Client: The target is a copper chaperone from Chloroflexota, or possibly one domain of it: MQKTFTIPTISCNHCLMSIKRELKFVDGVDYIDGHVEAKTVLVSYTSDAALDQARAALAEAGYAPTN

The starting minibinder is: SISKREAVEKIVSAILLLLKGKGDRENKSLIKNVLKEMPAREAIEALEEVRRKLMKAGLSEEDKAVIARFIARLIRKAA

Consultant: All structures and binding changes here are computed, not measured, and reflect how a structure prediction model rates each variant's interface.

Client: What happens with arginine 69 to tyrosine in the binder?

Consultant: Arg69, on helix 4, forms a salt bridge with the target's Glu22 and rests against its Glu60 and Ala61. The variant is far less likely to bind, by the model. It cannot be placed reliably, probably because a neutral ring cannot replace a positive charge between acidic residues.

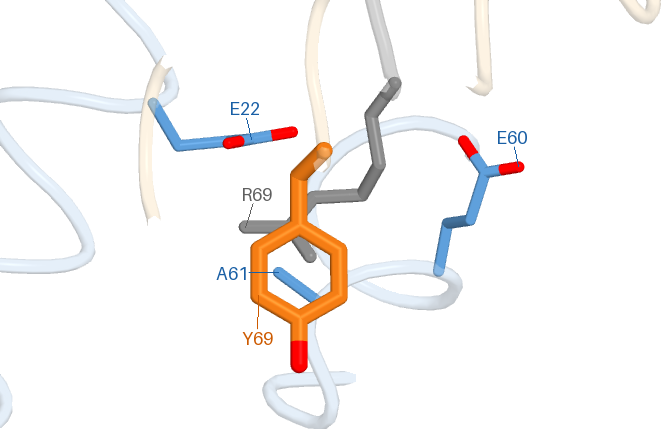
Arginine 69 to tyrosine near Glu22, Glu60 and Ala61, with the old side chain gray, the new one orange and target residues blue. Only one of the repeated predictions is pictured each time, with dashes for its possible hydrogen bonds; the text goes by what most predictions agree on, which may be fewer bonds.

Client: And leucine 18 to tyrosine?

Consultant: Leu18, on helix 1, lies against the target's Phe25. The model makes binding less likely. Tyrosine still meets Phe25, but the binder's Asp24 loses its salt bridge and its Arg73 a hydrogen bond, suggesting that the larger ring shifts the fit.

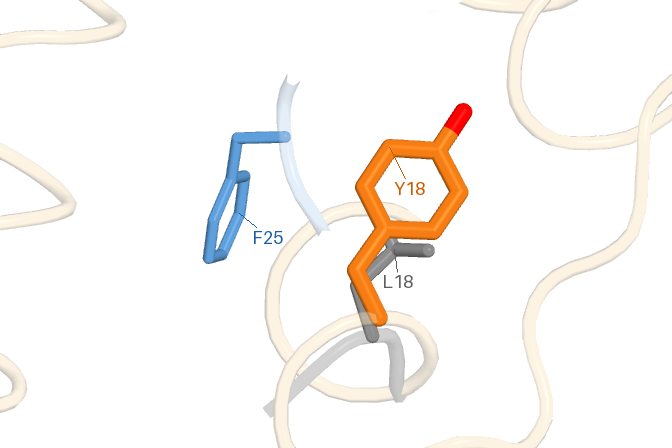
Leucine 18 to tyrosine, beside the target's Phe25.

Client: What about phenylalanine 70 to leucine?

Consultant: Phe70 meets the same target ring from helix 4. Predicted chances of binding fall sharply. No dependable arrangement emerges, so a greasy side chain alone seems insufficient here.

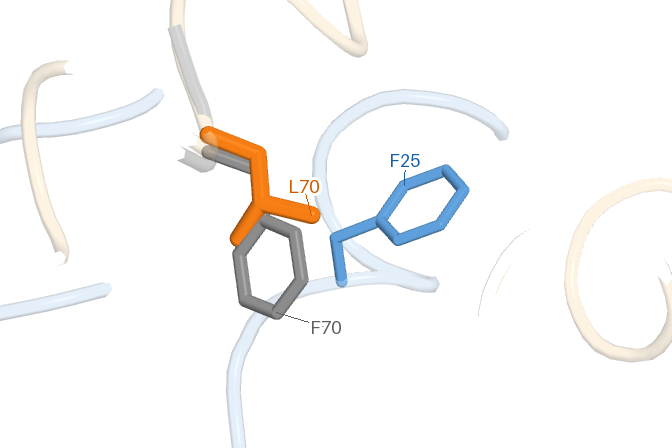
Phenylalanine 70 to leucine, with the target's Phe25.

Client: Aspartate 24 to tryptophan?

Consultant: The binder's Asp24, on helix 2, pairs with the target's Lys24. This variant is less likely to bind, by the model. Tryptophan only grazes the lysine, apparently giving up a salt bridge for little in return.

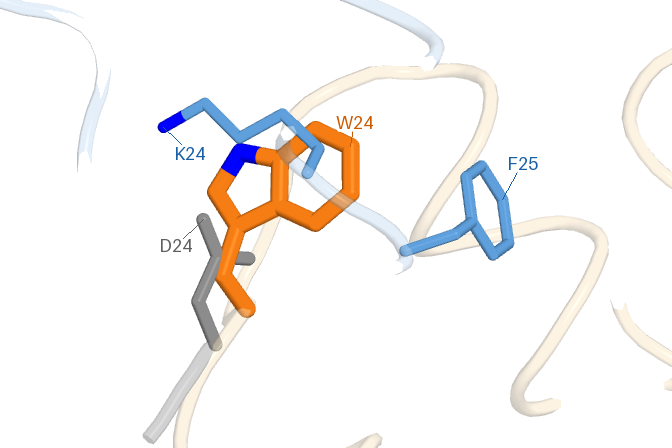
Aspartate 24 to tryptophan, near the target's Lys24 and Phe25.

Client: How does arginine 69 to glutamine fare?

Consultant: This replaces the arginine that bridges to the target's Glu22 beside Glu60 and Ala61. Binding becomes much less likely in the model, which settles on no clear placement. Glutamine can donate hydrogen bonds, but is presumably too short or misses the charge.

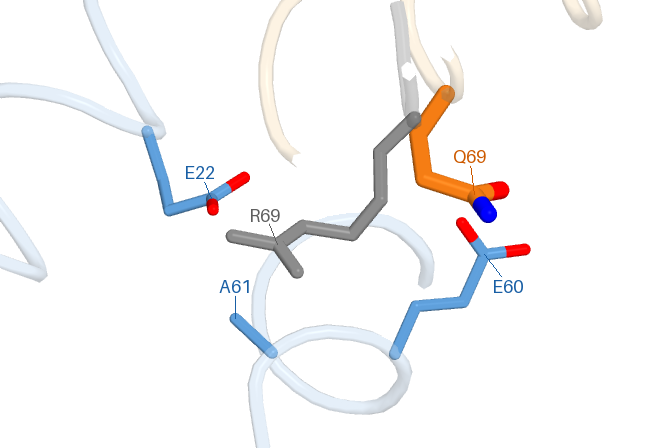
Arginine 69 to glutamine, by the target's Glu22, Glu60 and Ala61.

Client: And arginine 73 to lysine?

Consultant: Arg73, a turn further along helix 4, forms salt bridges with the target's Glu22 and Glu60 and hydrogen-bonds to its Phe25 backbone. The model finds the variant far less likely to bind and cannot position it with confidence. Lysine keeps the charge, so arginine's reach and broad, flat tip probably matter.

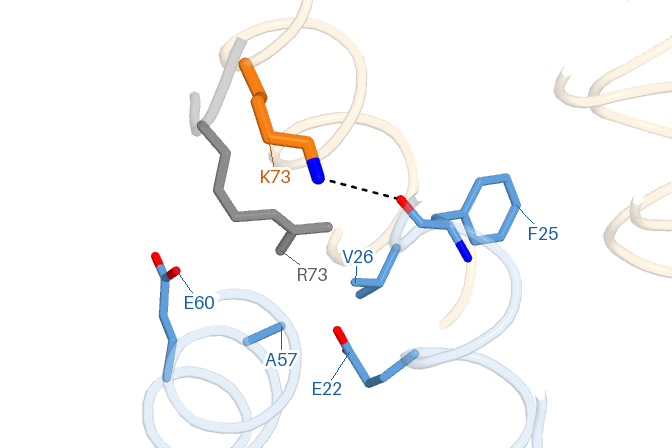
Arginine 73 to lysine, among the target's Glu22, Phe25 and Glu60.

Client: What about arginine 73 to histidine?

Consultant: The same links to the target's Glu22, Glu60 and Phe25 are at stake. By the model, binding is less likely. Histidine instead touches and hydrogen-bonds to the target's Gln53, while the binder's Arg76 loses its salt bridge to Glu60. That new partner may explain why the drop is milder than with lysine.

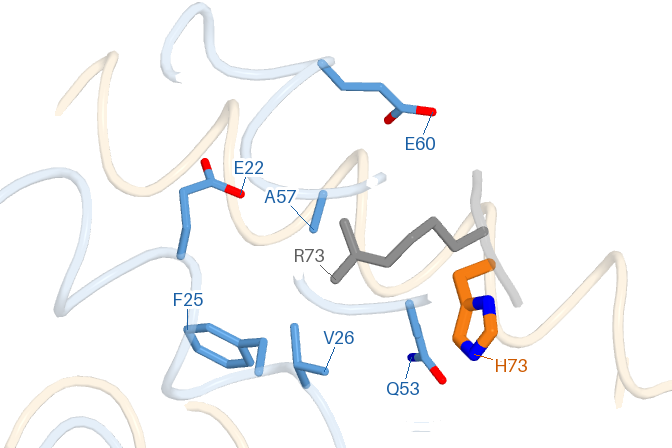
Arginine 73 to histidine, with the target's Glu22, Gln53 and Glu60.

Client: Leucine 18 to phenylalanine?

Consultant: Leu18's partner is the target's Phe25. The swap lowers the predicted likelihood of binding. The rings touch, but the binder's Glu62 loses its salt bridge to the target's Arg21. As with tyrosine, extra bulk seems to disturb contacts elsewhere.

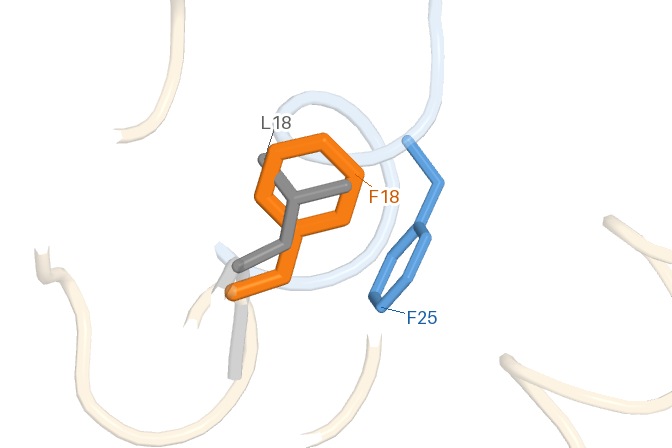
Leucine 18 to phenylalanine, beside the target's Phe25.

Client: And phenylalanine 70 to valine?

Consultant: Phe70 sits ring against ring with the target's Phe25. The model rates this variant less likely to bind. Valine keeps contact, but the binder's Arg73 loses its backbone hydrogen bond, and its Lys28 moves from the target's Lys24 toward Val29 and Asp30. A small side chain may loosen the fit, though the contacts don't explain why leucine fares worse.

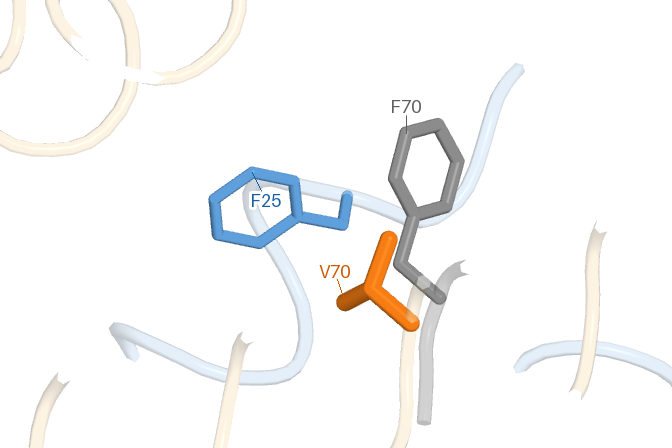
Phenylalanine 70 to valine, with the target's Phe25.

Client: What does lysine 28 to glutamine do?

Consultant: Lys28, on helix 2, hydrogen-bonds to the backbone of the target's Lys24 and Val26. The variant is far more likely to bind, by the model, and becomes the incumbent. Glutamine bonds to the backbone of the target's Lys24 and Phe25 and leans on Asp27. The backbone of the binder's Leu19 gains a hydrogen bond to Lys24, while the binder's Asp24 loses its salt bridge and nears the target's like-charged Asp30. A shorter, neutral amide probably seats the binder better against this exposed backbone.

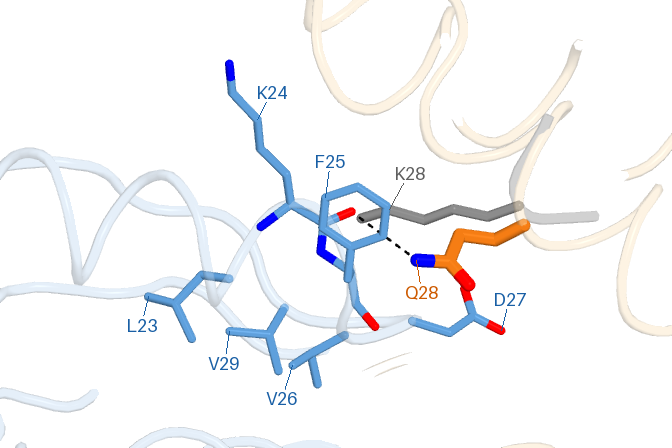
Lysine 28 to glutamine, along the target's Lys24, Phe25, Val26 and Asp27.

Client: With Gln28 in place, what about leucine 18 to phenylalanine?

Consultant: Leu18 still rests on the target's Phe25. Against the incumbent, the model makes binding far less likely. The new ring touches Phe25, but Gln28's hydrogen bond to that residue goes, as does the one from the binder's Leu19 backbone. The ring may wedge these partners apart.

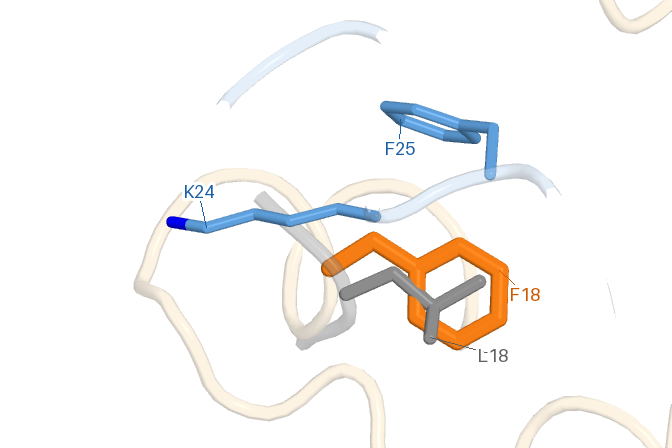
Leucine 18 to phenylalanine, near the target's Lys24 and Phe25.

Client: Arginine 69 to phenylalanine?

Consultant: In the incumbent, Arg69 retains its salt bridge to the target's Glu22 and its contact with Glu60 and Ala61. Binding is much less likely, the model says, and the complex is left uncertain. Every replacement so far removes the charge, which suggests this acidic patch needs it.

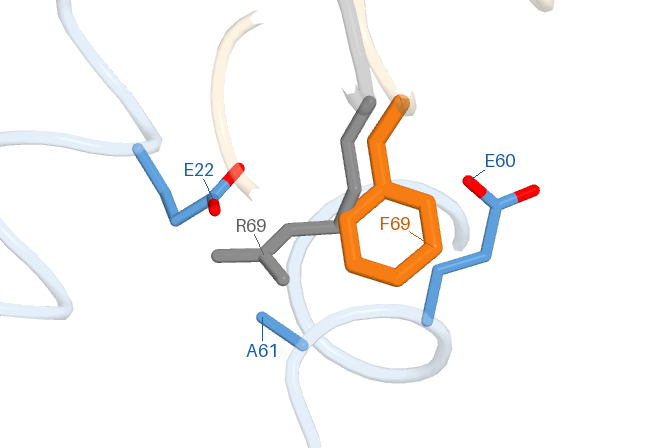
Arginine 69 to phenylalanine, by the target's Glu22, Glu60 and Ala61.

Client: And leucine 19 to alanine?

Consultant: Leu19, on helix 1, touches the target's Phe25, and its backbone hydrogen-bonds to the target's Lys24. This variant is more likely to bind, by the model, so the incumbent now carries Ala19 and Gln28. Alanine preserves those contacts, and the binder's Ile67 now reaches Phe25. Less bulk may let the ring settle deeper, outweighing the loss of the binder's Glu62 salt bridge and Arg73 hydrogen bond.

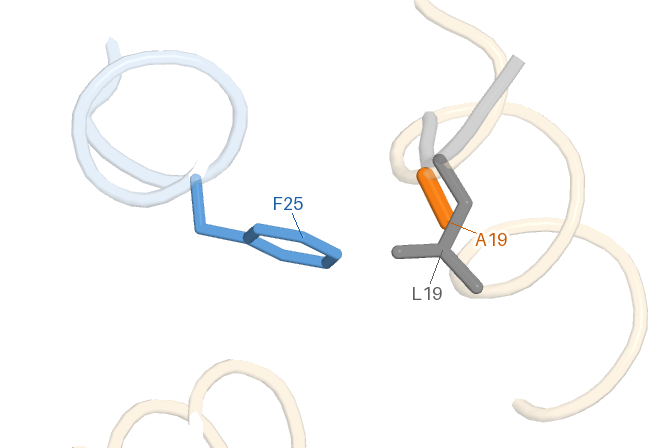
Leucine 19 to alanine, beside the target's Phe25.

Client: How about glutamine 28 to arginine?

Consultant: Gln28 now hydrogen-bonds to the target's Phe25 backbone and lies against Asp27. The model's chances of binding go down. Arginine forms salt bridges with the target's Asp27 and Asp30 and bonds to its Lys24 backbone, and the binder's Glu62 and Arg73 recover their links. Yet the binder's Ala19 loses hold of Lys24 and Phe25. Like lysine, a long charged chain may prevent close seating.

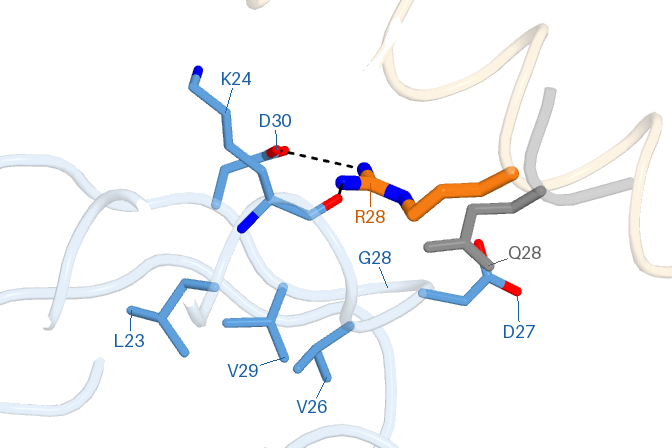
Glutamine 28 to arginine, near the target's Lys24, Val26, Asp27 and Asp30.

Client: Leucine 18 to methionine?

Consultant: Leu18 sits against the target's Phe25, next to the binder's Ala19. The variant comes out less likely to bind in the model. Methionine reaches Phe25, but Ala19 no longer does. Since rings also fare worse, leucine's compact, branched shape appears to fit best.

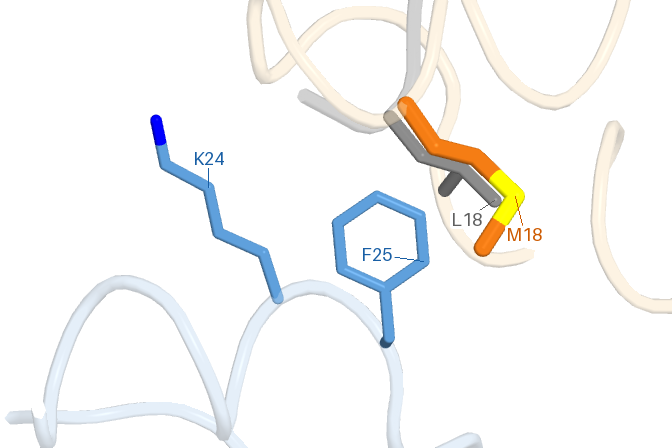
Leucine 18 to methionine, with the target's Lys24 and Phe25.

Client: And phenylalanine 70 to histidine?

Consultant: Phe70 remains against the target's Phe25. By the model, binding is far less likely. Histidine keeps that contact, but the binder's Ala19 loses its contacts and its Gln28 shifts from the Phe25 backbone to that of the target's Lys24 and Val26. Taken with leucine and valine, this suggests the site needs a ring that is also large and nonpolar.

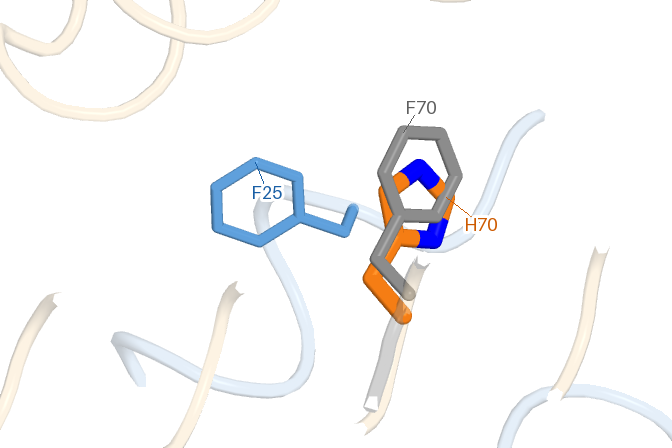
Phenylalanine 70 to histidine, beside the target's Phe25.

Client: Which design is best overall?

Consultant: The one with lysine 28 to glutamine and leucine 19 to alanine. By the model, it is far more likely to bind than the start, with a confidently predicted interface: SISKREAVEKIVSAILLLAKGKGDRENQSLIKNVLKEMPAREAIEALEEVRRKLMKAGLSEEDKAVIARFIARLIRKAA

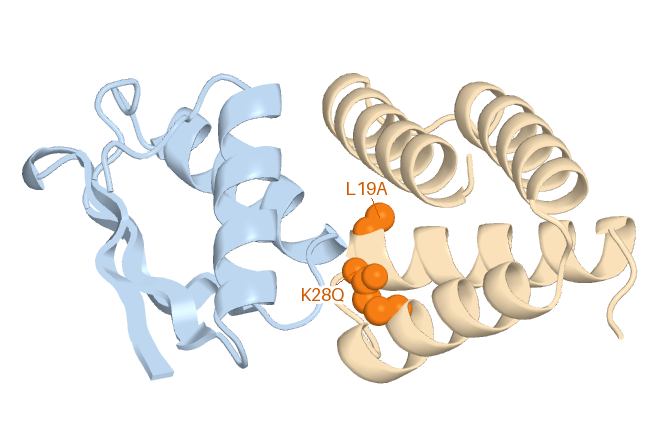
The final complex, with the target pale blue, the binder pale orange and the changed side chains, Ala19 and Gln28, as orange spheres.

Client: What does this target want from a binder?

Consultant: The predictions favor a snug nonpolar pocket for the target's Phe25, formed by the binder's Ile15, Leu18, Ala19, Val66, Ile67 and Phe70. Among the residues tried, that means leucine at 18, a small side chain at 19 and phenylalanine at 70.

They also favor arginines at binder positions 69 and 73, facing the target's Glu22 and Glu60, and a neutral amide at 28 to hydrogen-bond with its backbone. Around the edge, the binder's Lys32, Asp63 and Arg76 pair with the target's Asp27, Arg21 and Glu60 respectively, though no swap tests them.

The predictions argue against rings or methionine at binder position 18, tryptophan at 24, long positive side chains at 28, smaller or polar residues at 70, and replacing Arg69 or Arg73, even with lysine at 73. Extra salt bridges do not appear to compensate for a poorer fit around the target's Phe25.